An isoleucine near the end of a helix stands out at this site, since both chains of the starting antibody Fv rest against it. It belongs to the target, a DUF1902 domain-containing protein from Candidatus Kaiserbacteria, whose binding surface combines a helical face with a neighboring strand.

Target sequence: MNTFEKGTVKILLYKDTESGVWYGSALEFNLTVDGDDREVVFLELSRAIKDYIVSAREIGSAALLNQEADPDLLALWYAHSENRALATPSPYTPYLAGTESIAHG

Starting design: VH: EVQLVESGGGLVQPGGSLRLSCAASGYTFSIFYTHWVRQAPGKGLEWVGYNRVYGSTINYNEKFKGRFTISSDKSKNTAYLQMNSLRAEDTAVYYCSRSFLEKLPQYWGQGTLVTVSS VL: DIQMTQSPSSLSASVGDRVTITCRASQAIDDELAWYQQKPGKAPKLLIYSASSLFTGVPSRFSGSGSGTDFTLTISSLQPEDFATYYCQELKSLPLTFGQGTKVEIK

Modelled complex:
Amino acid sequence: MNTFEKGTVKILLYKDTESGVWYGSALEFNLTVDGDDREVVFLELSRAIKDYIVSAREIGSAALLNQEADPDLLALWYAHSENRALATPSPYTPYLAGTESIAHG
Amino acid sequence: EVQLVESGGGLVQPGGSLRLSCAASGYTFSIFYTHWVRQAPGKGLEWVGYNRVYGSTINYNEKFKGRFTISSDKSKNTAYLQMNSLRAEDTAVYYCSRSFLEKLPQYWGQGTLVTVSS
Amino acid sequence: DIQMTQSPSSLSASVGDRVTITCRASQAIDDELAWYQQKPGKAPKLLIYSASSLFTGVPSRFSGSGSGTDFTLTISSLQPEDFATYYCQELKSLPLTFGQGTKVEIK
Repeated sequence: MNTFEKGTVKILLYKDTESGVWYGSALEFNLTVDGDDREVVFLELSRAIKDYIVSAREIGSAALLNQEADPDLLALWYAHSENRALATPSPYTPYLAGTESIAHG
Repeated sequence: EVQLVESGGGLVQPGGSLRLSCAASGYTFSIFYTHWVRQAPGKGLEWVGYNRVYGSTINYNEKFKGRFTISSDKSKNTAYLQMNSLRAEDTAVYYCSRSFLEKLPQYWGQGTLVTVSS
Repeated sequence: DIQMTQSPSSLSASVGDRVTITCRASQAIDDELAWYQQKPGKAPKLLIYSASSLFTGVPSRFSGSGSGTDFTLTISSLQPEDFATYYCQELKSLPLTFGQGTKVEIK
């Protein structure tokens, strides 16, 4: 369980296969940013994660750091991180499946 | 630090149009709601509507739907309120406000005055 | 739409007094209520959310209570800088609605 001072969030950088739009998601936050440039989206996601954690702290809600992830994105995260095929097709092509630390300060 | 700066207010005749801007800084604009709230001189606060870039979310107070349009430009970290068919009763200070939660304006700009007078 | 009614419309009090402002919702809103302070010529400032939770940076002399339809903002020991108009706002539904305001004047 994530706290305001400890934990990790799964991050996924992926592309909509049909439209070509890039997305960055923090899964346990249900937080997504998008754009046309993969590297810009990754940097924006990193900033958004920090702002999200600060805002959750301001309103005293650790529950917002421990949400149930979108099951399709979570499956894509595990499949990519473990180099395995999905059980069902995804409209998204994953590029990066990792984690970001929740650290105080 | 979180900052919001409204601009674009002024004197306009009834039936006219005006576009207000809310320039945001110090936070990731796209993931927060931006509210527009107005206050007629000597009166209370009235919610106009909000939007958020993430999720393409937009809602209006039904009172203003059709005359006012809320939009934003993510690349400029700026929200807009387009006001058409202005009436004398639209005279007010217009504030923008950032919120993390959908229904809780938290940080406010200084406001910009719109005066609708013949 | 939910209507929010504040009482009193205005009050005068001395520095050090305990001040109580009430807000009534036209229908039940659980604890989904916020209080704002607005000084003349300035934007509103969030004081309290979820009926009783103090927002960051707000002095502890401010407190909120209530649930359902009846809510109270209390200033335990009024200070000169607390001269302002106070608004409640429901967070239950759209459109967001505010009380008409309570003006607090220092004697």

Every structure and outcome here is computed, with binding judged by the score of a modelled interface rather than by experiment. Binder residues carry HC (heavy chain) or LC (light chain), and residues without a prefix are the target's. Numbering is sequential along each chain. Each candidate is made from, and compared with, the current lead, which is at first the starting design.

Problem. In CDR-H1, HC Y27 grazes R47 and D51, while HC S30 grazes V33 and E44. What follows from HC Y27F with HC S30A?

Solution. Predicted binding is about the same, and the current lead stays. HC F27 keeps its faint contacts and HC A30 brushes only E44. Elsewhere, HC Y54 loses a hydrogen bond to the N30 backbone and settles against V33. Both deleted hydroxyls seem to contribute little here.

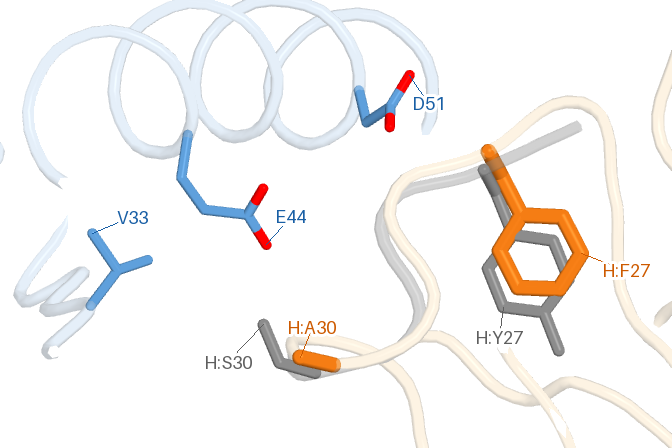
HC Y27F and HC S30A near V33, E44 and D51, with old side chains gray, new ones orange and target residues blue. Throughout, dashed lines are the polar contacts of just the one model drawn; the discussion ignores those that don't recur across predictions.

Problem. HC F100 in CDR-H3 nestles among Y52, S55, A56, I59 and L64. How does HC F100H fare?

Solution. The mutation is predicted to impair binding severely and is dropped. No reliable bound arrangement emerges. This patch is largely nonpolar, so it probably offers poor compensation for taking histidine's ring nitrogens out of water.

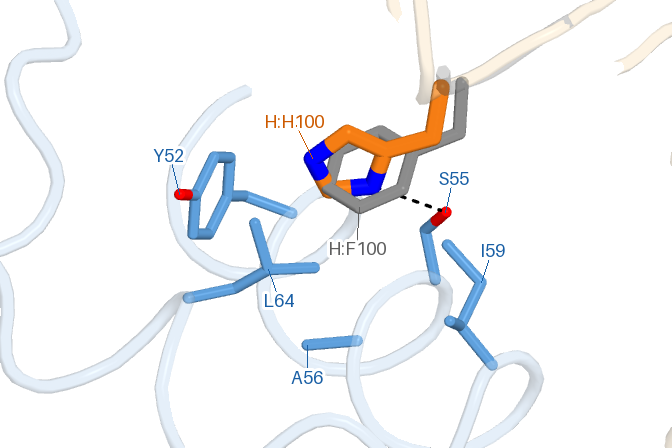
HC F100H with Y52, S55, A56, I59 and L64.

Problem. HC Y54 in CDR-H2 hydrogen-bonds to the N30 backbone and leans on T32. What does HC Y54F do?

Solution. The modelled interface improves, and this candidate becomes the current lead. HC F54 gives up the hydrogen bond but lies against L31 as well as T32. Without its hydroxyl, the ring may be freer to fit along the strand.

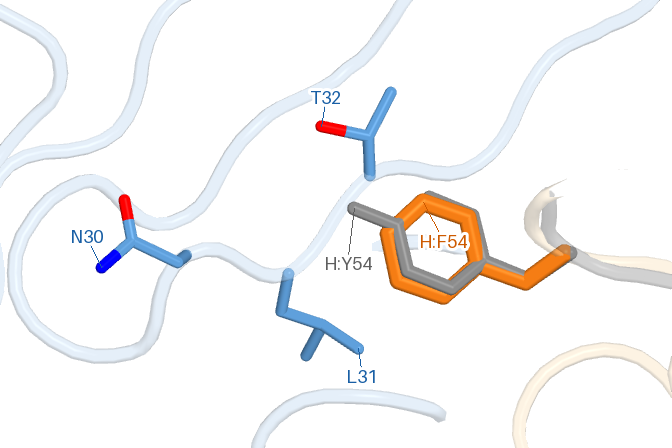
HC Y54F beside N30, L31 and T32.

Problem. HC F54 now rests on L31 and T32, and HC Q106 in CDR-H3 just reaches E58 and I59. What comes of HC F54Q with HC Q106E?

Solution. The pair is predicted to strengthen binding, and both mutations enter the current lead. HC Q54 hydrogen-bonds to the T32 backbone, and HC R98 gains a hydrogen bond to S55. HC E106 sits near the like-charged E58, ordinarily a cost. An amide is a plausible partner for exposed strand backbone, but neither mutation can be credited separately.

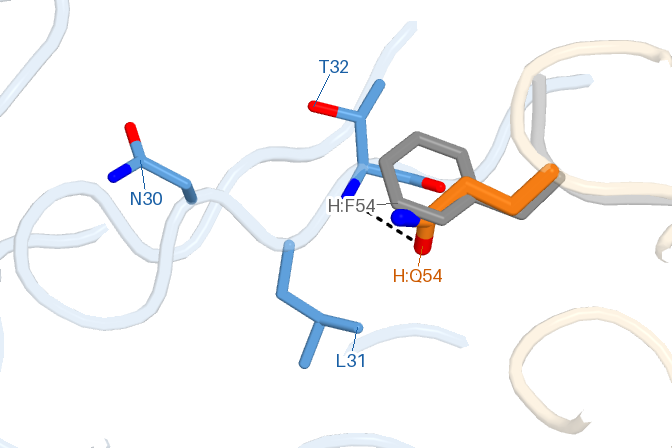
HC F54Q beside N30, L31 and T32.

Problem. HC L101 in CDR-H3 lies against I59. What is the effect of HC L101M?

Solution. This candidate is inferior by the score and is set aside. HC M101 reaches both I59 and L64, while a hydrogen bond that HC S30 makes to E44 in the current lead disappears. The contacts do not clearly explain the result, though methionine's flexibility may make it costlier to hold in place.

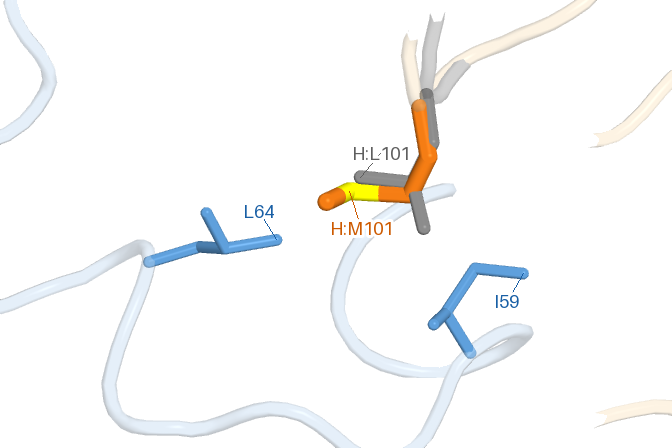
HC L101M next to I59 and L64.

Problem. HC F32 in CDR-H1 covers D51 and S55, and HC F100 currently touches Y52, S55, A56 and L64. How do HC F32Y and HC F100M fare together?

Solution. The modelled interface deteriorates sharply, so neither is kept. HC Y32 hydrogen-bonds to S55 and the D51 backbone, and HC M100 adds I59 to the old contacts. HC L101 reaches L64 and LC F55 meets I59, although the HC S30 bond to E44 is lost. These mostly richer contacts do not account for the decline, and either mutation could be responsible.

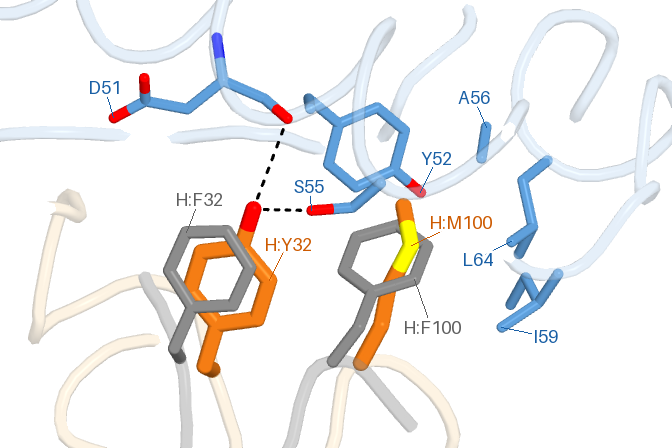
HC F100M and HC F32Y with D51, Y52, S55, A56, I59 and L64.

Problem. HC Q54 bonds to the T32 backbone, and HC E106 lies close to E58. What happens with HC Q54H and HC E106Q?

Solution. Binding is predicted to weaken greatly, and the current lead stands. HC H54 bonds to the N30 backbone and leans on T32, much as tyrosine did. HC Q106 only skims E58 and I59, and the bonds from HC R98 to S55 and HC S30 to E44 vanish. Removing the like-charge pairing is evidently not enough to help this candidate, though the two mutations' effects remain entangled.

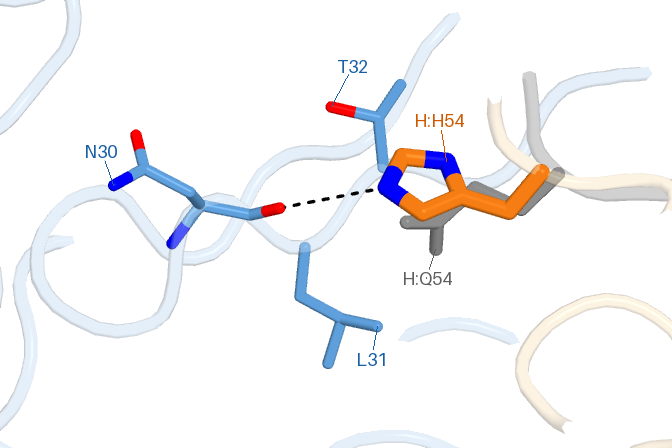
HC Q54H beside N30, L31 and T32.

Problem. HC Y107 in CDR-H3 hydrogen-bonds to E58. What results from HC Y107E?

Solution. The mutation is predicted to impair binding and is discarded. HC E107 finds no lasting contact, and HC R98 loses its bond to S55. The likely reason is that a hydrogen-bond donor suited to E58 gives way to another negative charge.

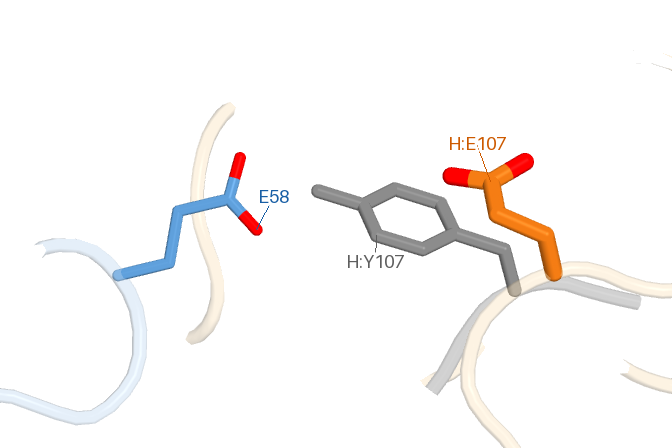
HC Y107E near E58.

Problem. HC S30 hydrogen-bonds to E44, and HC F32 rests on D51 and S55. What do HC S30R and HC F32G do together?

Solution. This candidate is far inferior by the score and is not kept. The model cannot place it with confidence. Glycine removes a ring from the helix face and may loosen the loop, while arginine may be too bulky despite the nearby acid. Either could be the cause.

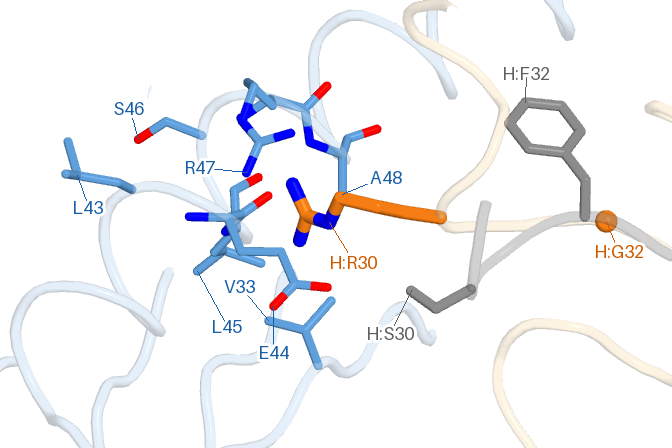
HC S30R and HC F32G, laid onto the earlier design's pose, near V33, E44, R47 and A48.

Problem. HC T28 in CDR-H1 touches A48 and hydrogen-bonds to D51 through both side chain and backbone. LC F55 in CDR-L2 grazes E58 and I59. What follows from HC T28I with LC F55Y?

Solution. The modelled interface deteriorates badly, leaving the current lead in place. HC I28 lies on R47 and A48 and keeps the backbone bond, but cannot make the side-chain bond to D51. LC Y55 gains a bond to E58, while HC S30 loses its own to E44. Depriving D51 of a hydroxyl partner is a plausible cost, although it is not tested alone.

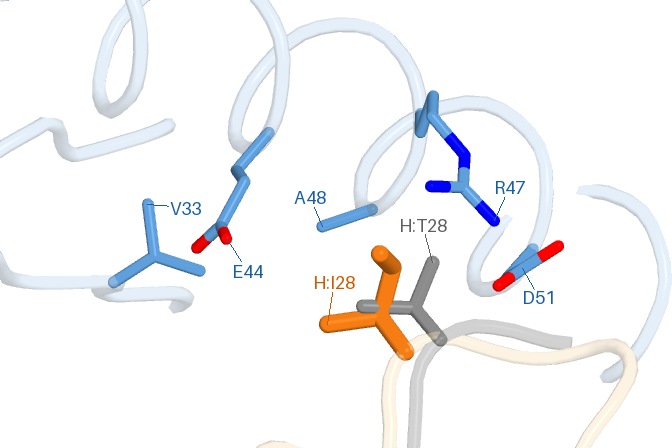
HC T28I with V33, E44, R47, A48 and D51.

Problem. HC L101 rests on I59, and LC T56 in CDR-L2 rests on E58. How do HC L101D and LC T56R fare?

Solution. They are predicted to weaken binding drastically, and both are dropped. No dependable complex is modelled. Arginine could in principle pair with E58, whereas aspartate puts a charge against nonpolar I59. That makes HC L101D the likelier culprit, on chemical grounds only.

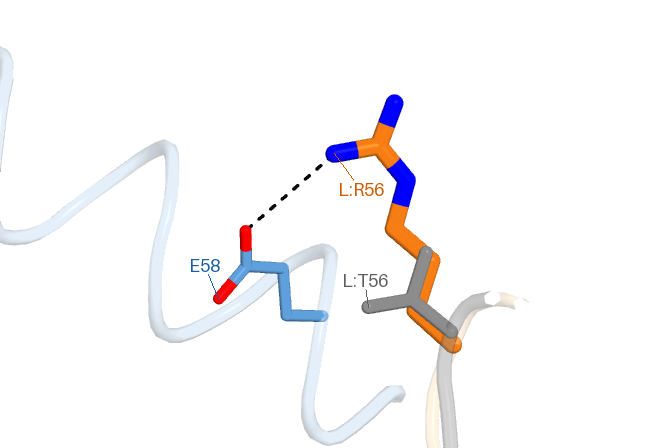
LC T56R near E58.

Problem. LC L91 in CDR-L3 has no persistent contact with the target. What does LC L91T do?

Solution. The score is essentially unchanged, and the current lead is retained. LC T91 also makes no lasting contact, which probably explains why the smaller, more polar residue is tolerated.

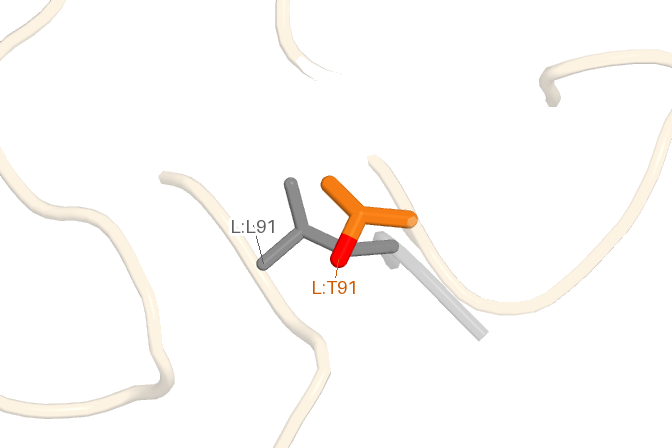
LC L91T, with no target residue close enough to be drawn.

Problem. HC I31 in CDR-H1 fits against L31 and A48, and HC F100 against Y52, S55, A56 and L64. What comes of HC I31H with HC F100W?

Solution. Predicted binding falls steeply, and the pair is abandoned. Its placement on the target is uncertain. Histidine brings polarity to a greasy spot and tryptophan may overfill its own, but the blame cannot be divided.

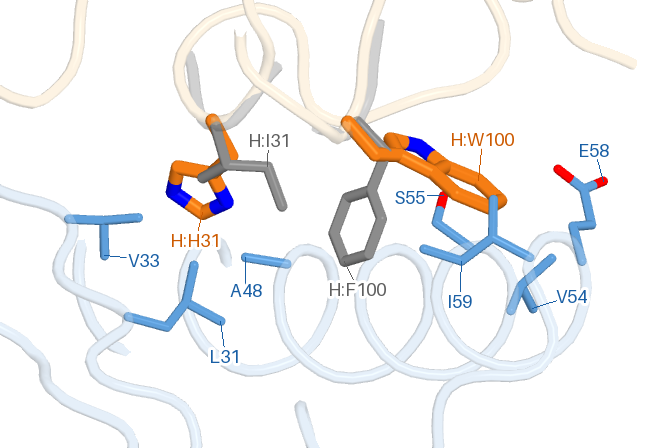
HC F100W and HC I31H, laid onto the earlier design's pose, near L31, A48, S55 and I59.

Problem. HC F32 lies over D51 and S55, and HC F100 sits among Y52, S55, A56 and L64. What happens with HC F32I and HC F100Y?

Solution. The candidate is much inferior by the score, so the current lead holds. Again the model finds no convincing way to dock it. Branched isoleucine may not reproduce a flat ring's fit, and tyrosine may push a hydroxyl into nonpolar surroundings. Neither effect is isolated.

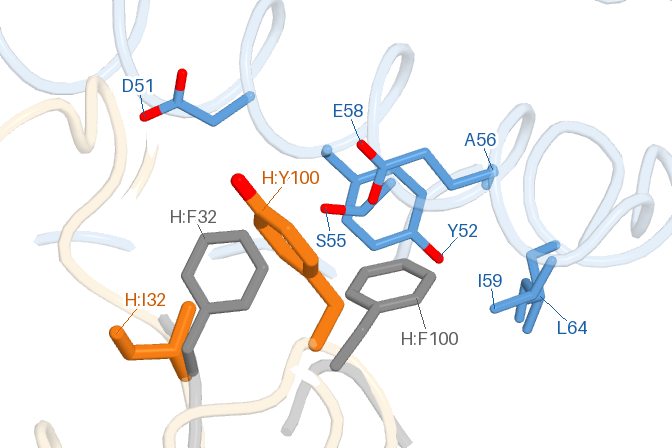
HC F100Y and HC F32I, laid onto the earlier design's pose, near D51, Y52, S55, A56, I59 and L64.

Problem. HC F100 contacts Y52, S55, A56 and L64, while LC L91 has no steady partner on the target. What results from HC F100L with LC L91T?

Solution. The pair is predicted to improve binding and is carried into the current lead. HC L100 keeps the old contacts and adds I59. HC I31 reaches Y52, HC L101 reaches L64, and LC Y49 bonds to the G60 backbone, though HC S30 releases E44. Since LC L91T alone is neutral, HC F100L probably supplies the gain. A compact nonpolar side chain may let its neighbors settle closer.

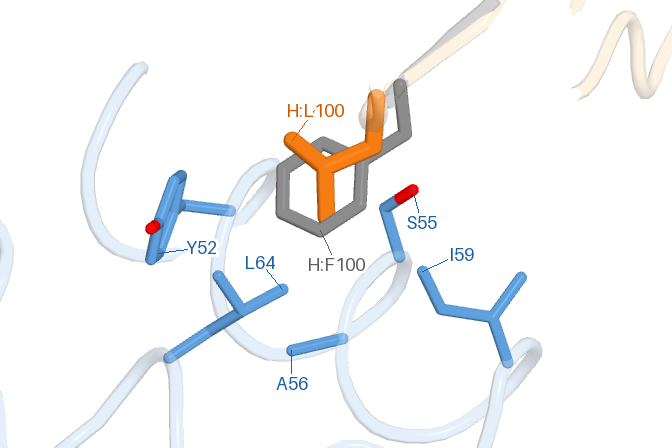
HC F100L with Y52, S55, A56, I59 and L64.

That candidate is the best overall, with a confidently modelled interface and predicted binding far better than the start. It carries HC Y54Q (by way of phenylalanine), HC F100L, HC Q106E and LC L91T.

Final design: VH: EVQLVESGGGLVQPGGSLRLSCAASGYTFSIFYTHWVRQAPGKGLEWVGYNRVQGSTINYNEKFKGRFTISSDKSKNTAYLQMNSLRAEDTAVYYCSRSLLEKLPEYWGQGTLVTVSS VL: DIQMTQSPSSLSASVGDRVTITCRASQAIDDELAWYQQKPGKAPKLLIYSASSLFTGVPSRFSGSGSGTDFTLTISSLQPEDFATYYCQETKSLPLTFGQGTKVEIK

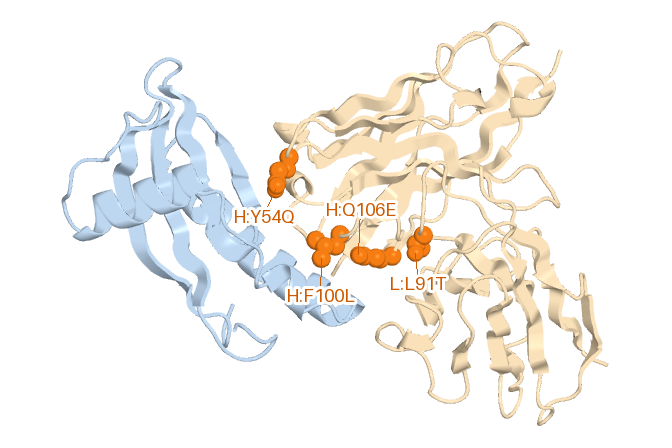
The whole final complex, with the target pale blue, the binder pale orange and side chains that differ from the start as orange spheres.

For this target, the predictions favor compact nonpolar side chains on the patch formed by Y52, A56, I59 and L64, with leucine at both HC 100 and HC 101. They also favor keeping HC I31 against L31, A48 and Y52, and HC F32 over D51 and S55, although the evidence for those two comes from paired mutations.

Around that core, the favored design supplies polar partners. HC T28 bonds to D51, HC Y107 to E58, HC R98 to S55, and HC Q54 to the backbone of N30 and T32. Two untested framework residues also take part: HC K74 forms salt bridges with D34 and E44, and LC Y49 bonds to the backbone of I59 and G60. HC E106 is accommodated near E58, while HC 27 and LC 91 appear tolerant of the changes tried.

The predictions argue against histidine at HC 100, methionine at HC 101 and glutamate at HC 107. Less directly, they disfavor larger rings or methionine at HC 100, an acid at HC 101, replacing HC F32, and losing the HC T28 hydroxyl. Extra contacts alone do not reliably bring better predicted binding.